Side-chain choices for a nanobody against glutamyl-tRNA amidotransferase

An arginine on a helix of the target, glutamyl-tRNA amidotransferase, meets the starting nanobody in two ways: it hydrogen-bonds to the backbone of the CDR3 loop and lies against a phenylalanine of that same loop. Around it spreads a largely helical site that mixes charged, polar and nonpolar side chains. All structures and outcomes here are computed predictions, and real binding may differ.

Target sequence: MLRDTFANTLKDALKARDARRTSTVRLIQAAVKDRDIANRGVGKDPVSDEDIMQILTKMVKQREESATIYEGAGRPELAAQEREEIVIIKEFMPEEIPAEKVRELCQAVISETGASGLRDMGKCMNALKERYPGQIDFAKASGVVKDLLK

Starting nanobody sequence: QVQLQESGGGLVQPGGSLRLSCAASGFTLSHASVSWVRQAPGEGREWVSGISAWGDITDYADSVKGRFTIARDNVKNTLYLLMDSLKSDDTAVYYCAKGPPGFRRPILQFIDSWGQGTQVTVSS

Structure prediction before any mutation:
Amino acid sequence: MLRDTFANTLKDALKARDARRTSTVRLIQAAVKDRDIANRGVGKDPVSDEDIMQILTKMVKQREESATIYEGAGRPELAAQEREEIVIIKEFMPEEIPAEKVRELCQAVISETGASGLRDMGKCMNALKERYPGQIDFAKASGVVKDLLK
Amino acid sequence: QVQLQESGGGLVQPGGSLRLSCAASGFTLSHASVSWVRQAPGEGREWVSGISAWGDITDYADSVKGRFTIARDNVKNTLYLLMDSLKSDDTAVYYCAKGPPGFRRPILQFIDSWGQGTQVTVSS
């Protein structure tokens, strides 16, 4: 489970006095805990590893946006800090699927779900998110699915 | 119903000290990243200091590092900014700001709630 991986990584980072890794893993744990508490408030289970992967994907995307803004504002040192955190977060994520292979996976999901039109976009996107969390840029994949369903 | 109410601003001489408070309601302060952000007359908003959700990860803008201290009181649900060695260019409205968990220093675009602000004036 990713929760156990975070806990073990934190222990190792503390022993190694790796301040950047320590703080980044603690920020991951904070984001996971926030989602667990939100789920408890509506009677849901704690977040799964699949949900955690979506949380990590969002954290990476937000840090990419921050880095771009810091560069544009003449603050490259802050952009670099964001990028270092991205590297650490990505260590818990699977490698991204190449863009040419993403189209093949979209075609497979369309076939397997029996999708025939744009009204079926949601079930295709849900299947992709369930199978490939953290491996696909889902904004780009939705464009591919939309093109294939037309 | 998220509310943030700042207090403790005022007029102070250069080299002086102030303590700002931000009382939070409608959410638990330790569940969010919370920040102090300031706005000098005629300028944009500048992030000053922040503290992470669930932990004690703090960060400071270079312009205030070593002079300002952020602290959180989870019992009172209150955020503090202790300001020492104040300078005339610290004159600004100081806002308390709530951001998402998973940050120590969210960009201003990620702030989802703001207080009304408290004026700090350092006369010289």

That arginine is R63. Numbering runs sequentially along each chain and follows no antibody scheme. Each candidate makes one swap in the template, meaning the best design so far, and is judged against it.

1. Problem: In the binder's CDR3, R104 hydrogen-bonds to target S23 and forms a salt bridge with target E85. What does R104T do? Solution: The candidate is much more likely to bind, by the model, and becomes the template. T104 makes neither polar contact and only grazes target L27, so the contacts alone do not explain the gain. Perhaps a compact, branched residue suits the loop's shape better than a long, flexible one.

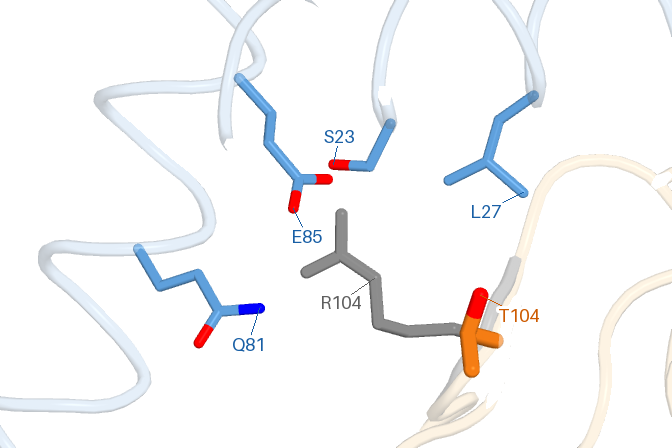
R104T near target S23, L27, Q81 and E85, with the old side chain gray, the new one orange and target residues blue. The close-ups each come from a single predicted structure, whose polar contacts are dashed; a bond that most other predictions lack is treated as absent in the text.

2. Problem: R105 in CDR3 rests against target L78, close to the like charge of target R75. How does the neutral swap R105Q fare? Solution: It gives a far poorer predicted binder. The model can no longer place the nanobody with confidence, leaving no new contacts to read. Arginine's reach or charge may be worth more than any repulsion costs.

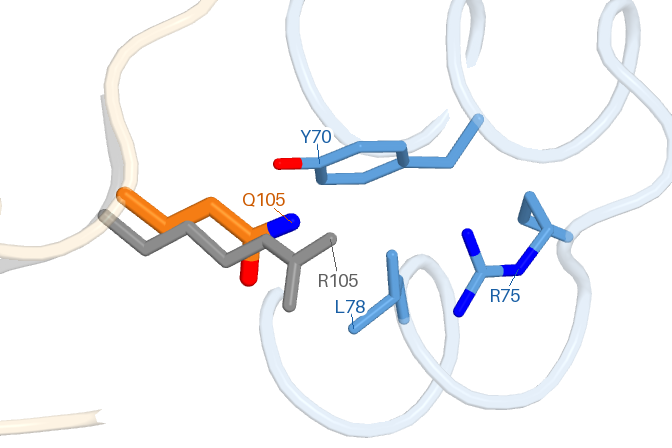
R105Q laid onto the template's pose, with target Y70, R75 and L78.

3. Problem: I57 in the binder's CDR2 lies against target S23, R26 and L27. What follows from I57Y? Solution: By the model, binding becomes less likely. Y57 still touches S23 and R26 and adds a hydrogen bond to R26, but loses L27. The nonpolar fit between isoleucine and leucine seems to matter more than the added bond.

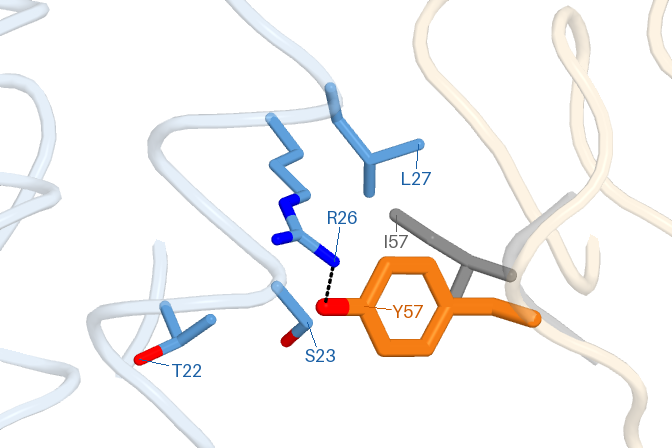
I57Y beside target T22, S23, R26 and L27.

4. Problem: The template's T104 only brushes target L27. What happens when T104S removes its methyl group? Solution: Predicted binding becomes far less likely, and no reliable arrangement of the two proteins emerges. Smallness alone therefore cannot explain threonine's advantage over arginine. Its branch may steady the loop, or its light touch on L27 may count for more than it appears to.

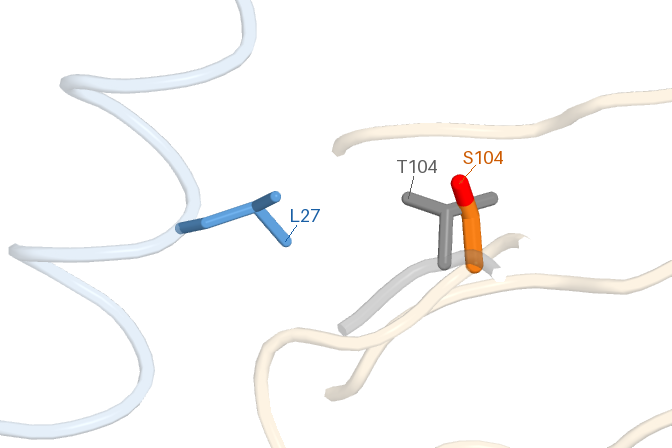
T104S overlaid on the template's pose, next to target L27.

5. Problem: G102 in CDR3 hydrogen-bonds through its backbone to target R63. What comes of adding a side chain with G102Y? Solution: This is a much poorer predicted binder. Y102 keeps the backbone bond and gains contact with target A31 and M59, so the contacts do not account for the drop. The loop may need a backbone shape that glycine adopts most easily.

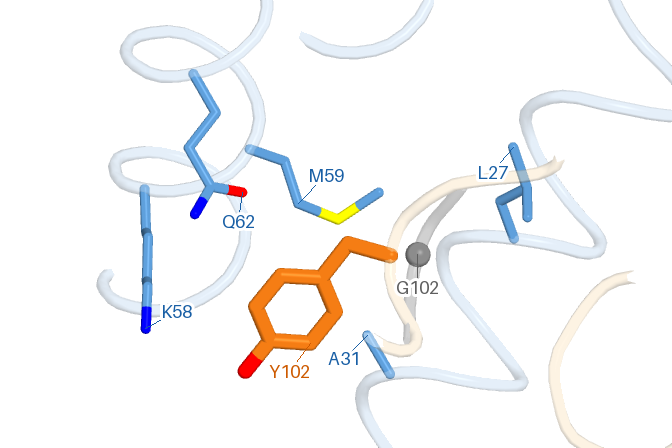
G102Y among target L27, A31, K58, M59 and Q62.

6. Problem: The ring of F110 in CDR3 leans on target Q62 and E65. How does F110T compare? Solution: The model finds it far less likely to bind. T110 has no lasting target contact, and other contacts shift. Binder R105 leaves target R75 and L78 for a salt bridge with E82, binder I107 loses target Y70, binder W54 gains target D34, and binder D62 nears the like charge of target E77. The ring probably helps seat the whole loop.

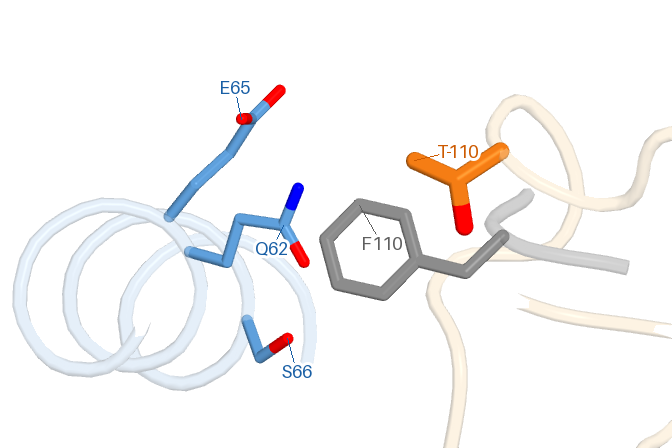
F110T opposite target Q62, E65 and S66.

7. Problem: I107 in CDR3 sits against target S66 and Y70. What is the effect of I107R? Solution: A far poorer predicted binder results, with no trustworthy placement on the target. Isoleucine offers a compact nonpolar surface to the tyrosine ring, whereas a long, charged side chain is probably hard to fit against this helix.

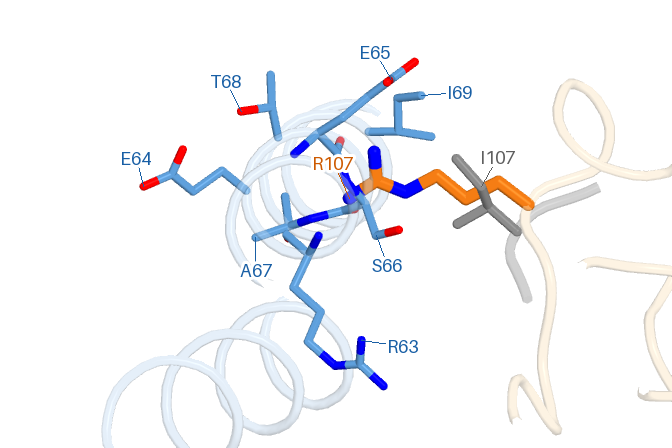
I107R laid onto the template's pose, along target R63 through I69.

8. Problem: P106 in CDR3 makes no consistent contact with the target. Where does P106M leave the design? Solution: It is much less likely to bind, according to the model, which cannot settle on a bound arrangement. Proline restricts the backbone, so it may hold its neighbours R105 and I107 in position without needing a contact of its own.

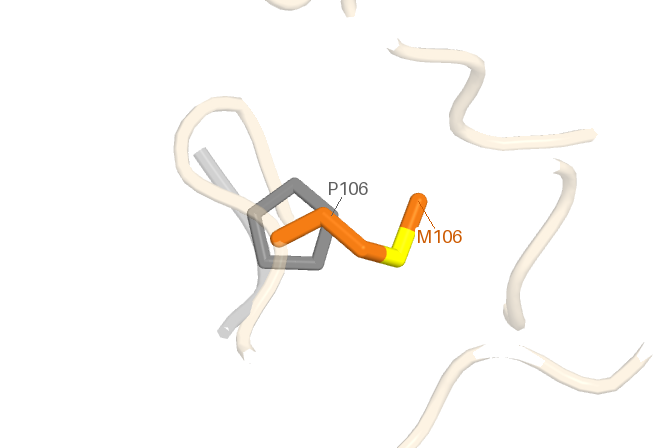
P106M, with no target residue near enough to be drawn.

9. Problem: Binder F110 lies on target Q62 and E65. What if F110H supplies a smaller, polar ring? Solution: The modelled chance of binding falls sharply. H110 touches Q62 and hydrogen-bonds to E65, while binder R105 is no longer near target R75. Together with the threonine result, this suggests that the position needs a broad nonpolar face over the carbon portions of those target side chains.

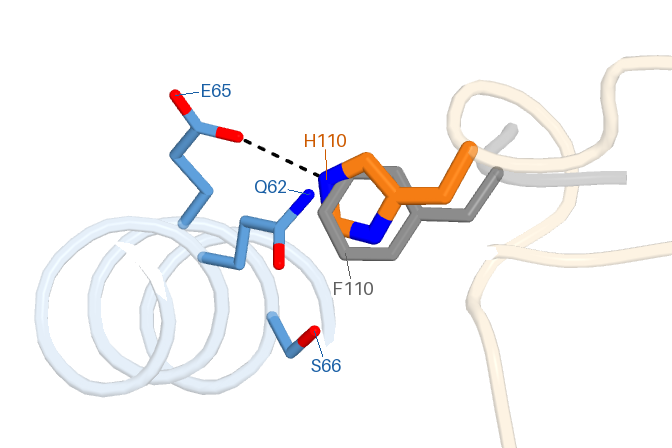
F110H with target Q62, E65 and S66.

10. Problem: H31 in the binder's CDR1 lightly touches target D34 and I37. How does H31V turn out? Solution: The candidate is a much poorer predicted binder. V31 still grazes D34 but no longer reaches I37. So small a change hardly explains so large an effect, though histidine's polar ring may be a better neighbour for the acidic D34.

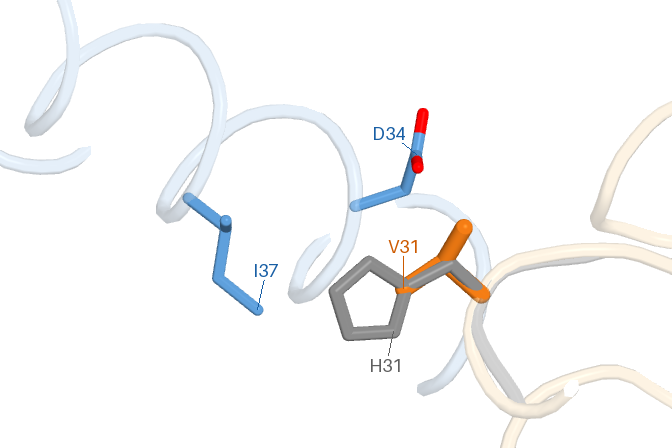
H31V near target D34 and I37.

11. Problem: Binder G102 meets target R63 through a backbone hydrogen bond. What does G102W bring? Solution: Binding is far less likely, by the model, and the nanobody's position becomes uncertain. As with tyrosine, the side chain may disturb a turn that depends on glycine, and tryptophan's bulk could also crowd the facing helix.

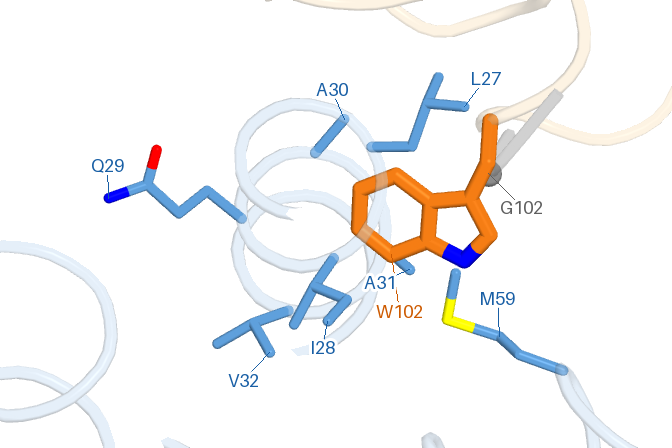
G102W overlaid on the template's pose, with target L27 through V32 and M59.

12. Problem: W54 in CDR2 covers target A30, K33 and I37. What happens with a different aromatic residue, W54Y? Solution: This candidate is a better predicted binder and becomes the template, carrying both T104 and Y54. The tyrosine keeps those contacts and also touches target D34, forming a hydrogen bond to it. The likely benefit is a hydroxyl that pairs with the carboxylate while the ring preserves the packing.

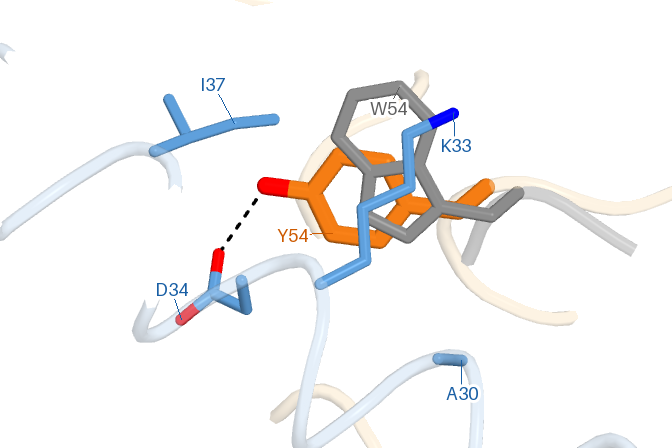
W54Y against target A30, K33, D34 and I37.

13. Problem: F103 in CDR3 presses against target Q62 and R63. How does the template respond to F103Q? Solution: It becomes much less likely to bind, in the model's estimate. Q103 hydrogen-bonds to Q62, but the ring's packing is gone, binder Q109 loses target I69, and binder R105 parts from target R75. A single polar link seems unable to replace a ring that braces the loop.

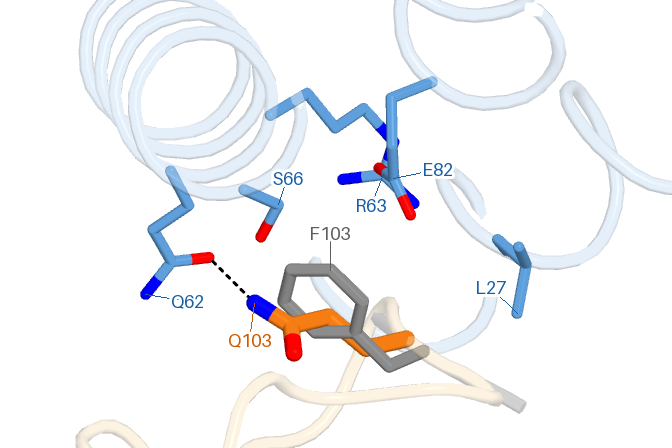
F103Q amid target L27, Q62, R63, S66 and E82.

14. Problem: A53 in CDR2 just reaches target A30. What is the result of enlarging it with A53W? Solution: The swap yields a far poorer predicted binder, for which the model finds no dependable docking. There may be too little room for an indole ring between CDR2 and this helix.

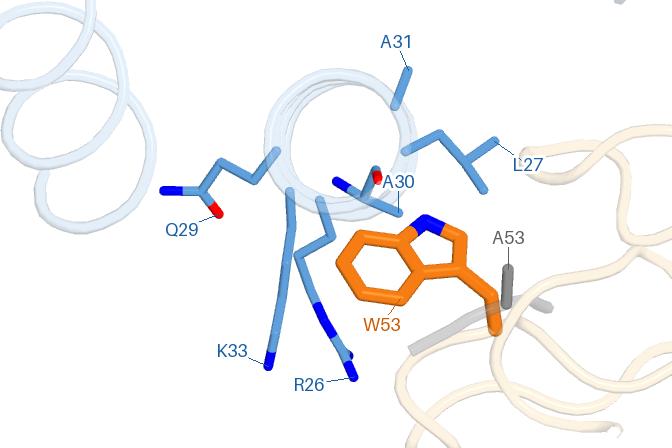
A53W laid onto the template's pose, with target R26, L27, Q29, A30, A31 and K33.

15. Problem: Binder R105 touches target L78 and sits near the positive target R75. What does reversing its charge with R105E do? Solution: By the model, the candidate is far less likely to bind. Its placement is too uncertain to show any salt bridge with R75. The target also carries acidic residues in this region, including E82, which might repel a glutamate.

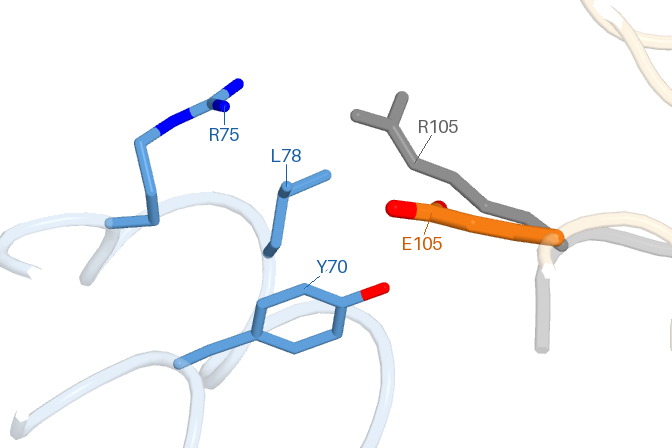
R105E overlaid on the template's pose, beside target Y70, R75 and L78.

16. Problem: The same binder arginine, next to target L78 and R75, can be exchanged for a mostly neutral ring. How does R105H do? Solution: It makes a much poorer predicted binder, again without a well-defined complex. Glutamine, glutamate and histidine all lack both arginine's length and its full positive charge. Either property may matter, and these swaps do not separate them.

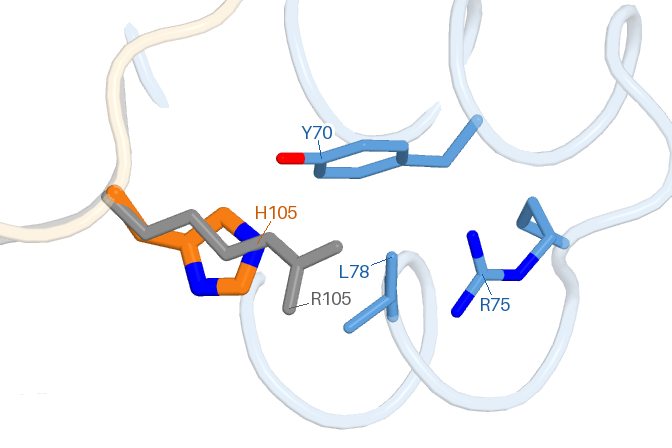
R105H laid onto the template's pose, near target Y70, R75 and L78.

17. Problem: Binder G102 offers its backbone to target R63. What about G102V, which adds a modest, branched side chain? Solution: The model rates binding as much less likely. V102 retains the backbone bond and touches target M59, while binder Q109 loses target I69. Since valine, tyrosine and tryptophan all fare badly, glycine's flexibility or minimal size is probably what the loop needs.

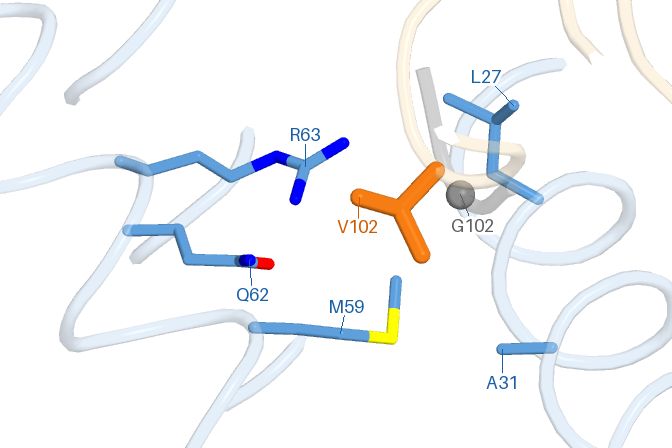
G102V among target L27, A31, M59, Q62 and R63.

The best design of the series is candidate 12, which combines R104T and W54Y. It is a far better predicted binder than the start, and its interface is modelled with confidence.

Final nanobody sequence: QVQLQESGGGLVQPGGSLRLSCAASGFTLSHASVSWVRQAPGEGREWVSGISAYGDITDYADSVKGRFTIARDNVKNTLYLLMDSLKSDDTAVYYCAKGPPGFTRPILQFIDSWGQGTQVTVSS

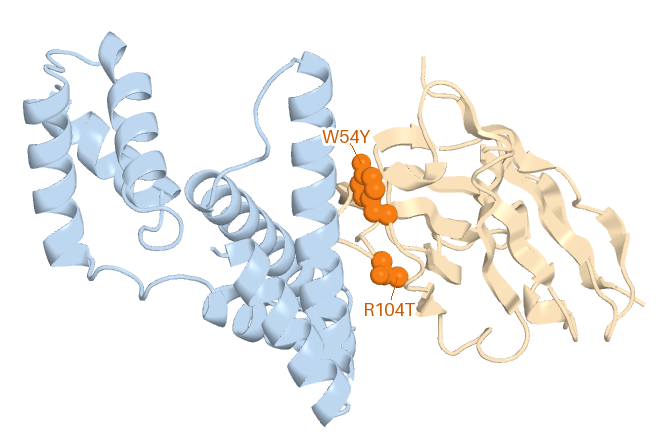
The whole final complex, with the target pale blue, the binder pale orange, and the changed side chains T104 and Y54 as orange spheres.

What, then, does this target want from a binder? In CDR3, the predictions favor glycine at 102, with its backbone bonded to target R63, and phenylalanines at 103 and 110 spread over target Q62, R63 and E65. They favor nonpolar I107 against target S66 and Y70, and R105 on target L78 despite the nearby like charge. Threonine at 104 and proline at 106 are preferred although they hardly meet the target, perhaps because they shape the loop.

On the helix running from target S23 to I37, the predictions favor binder I57 against L27, and binder Y54, whose ring packs while its hydroxyl can reach D34. Beside these, the binder does best with a small residue at 53 and histidine at 31. The predictions argue against adding bulk at binder positions 53 or 102, placing arginine at 104 or 107, and giving up packing to gain a hydrogen bond. The one swap that adds a hydrogen bond and improves predicted binding also keeps the packing already there.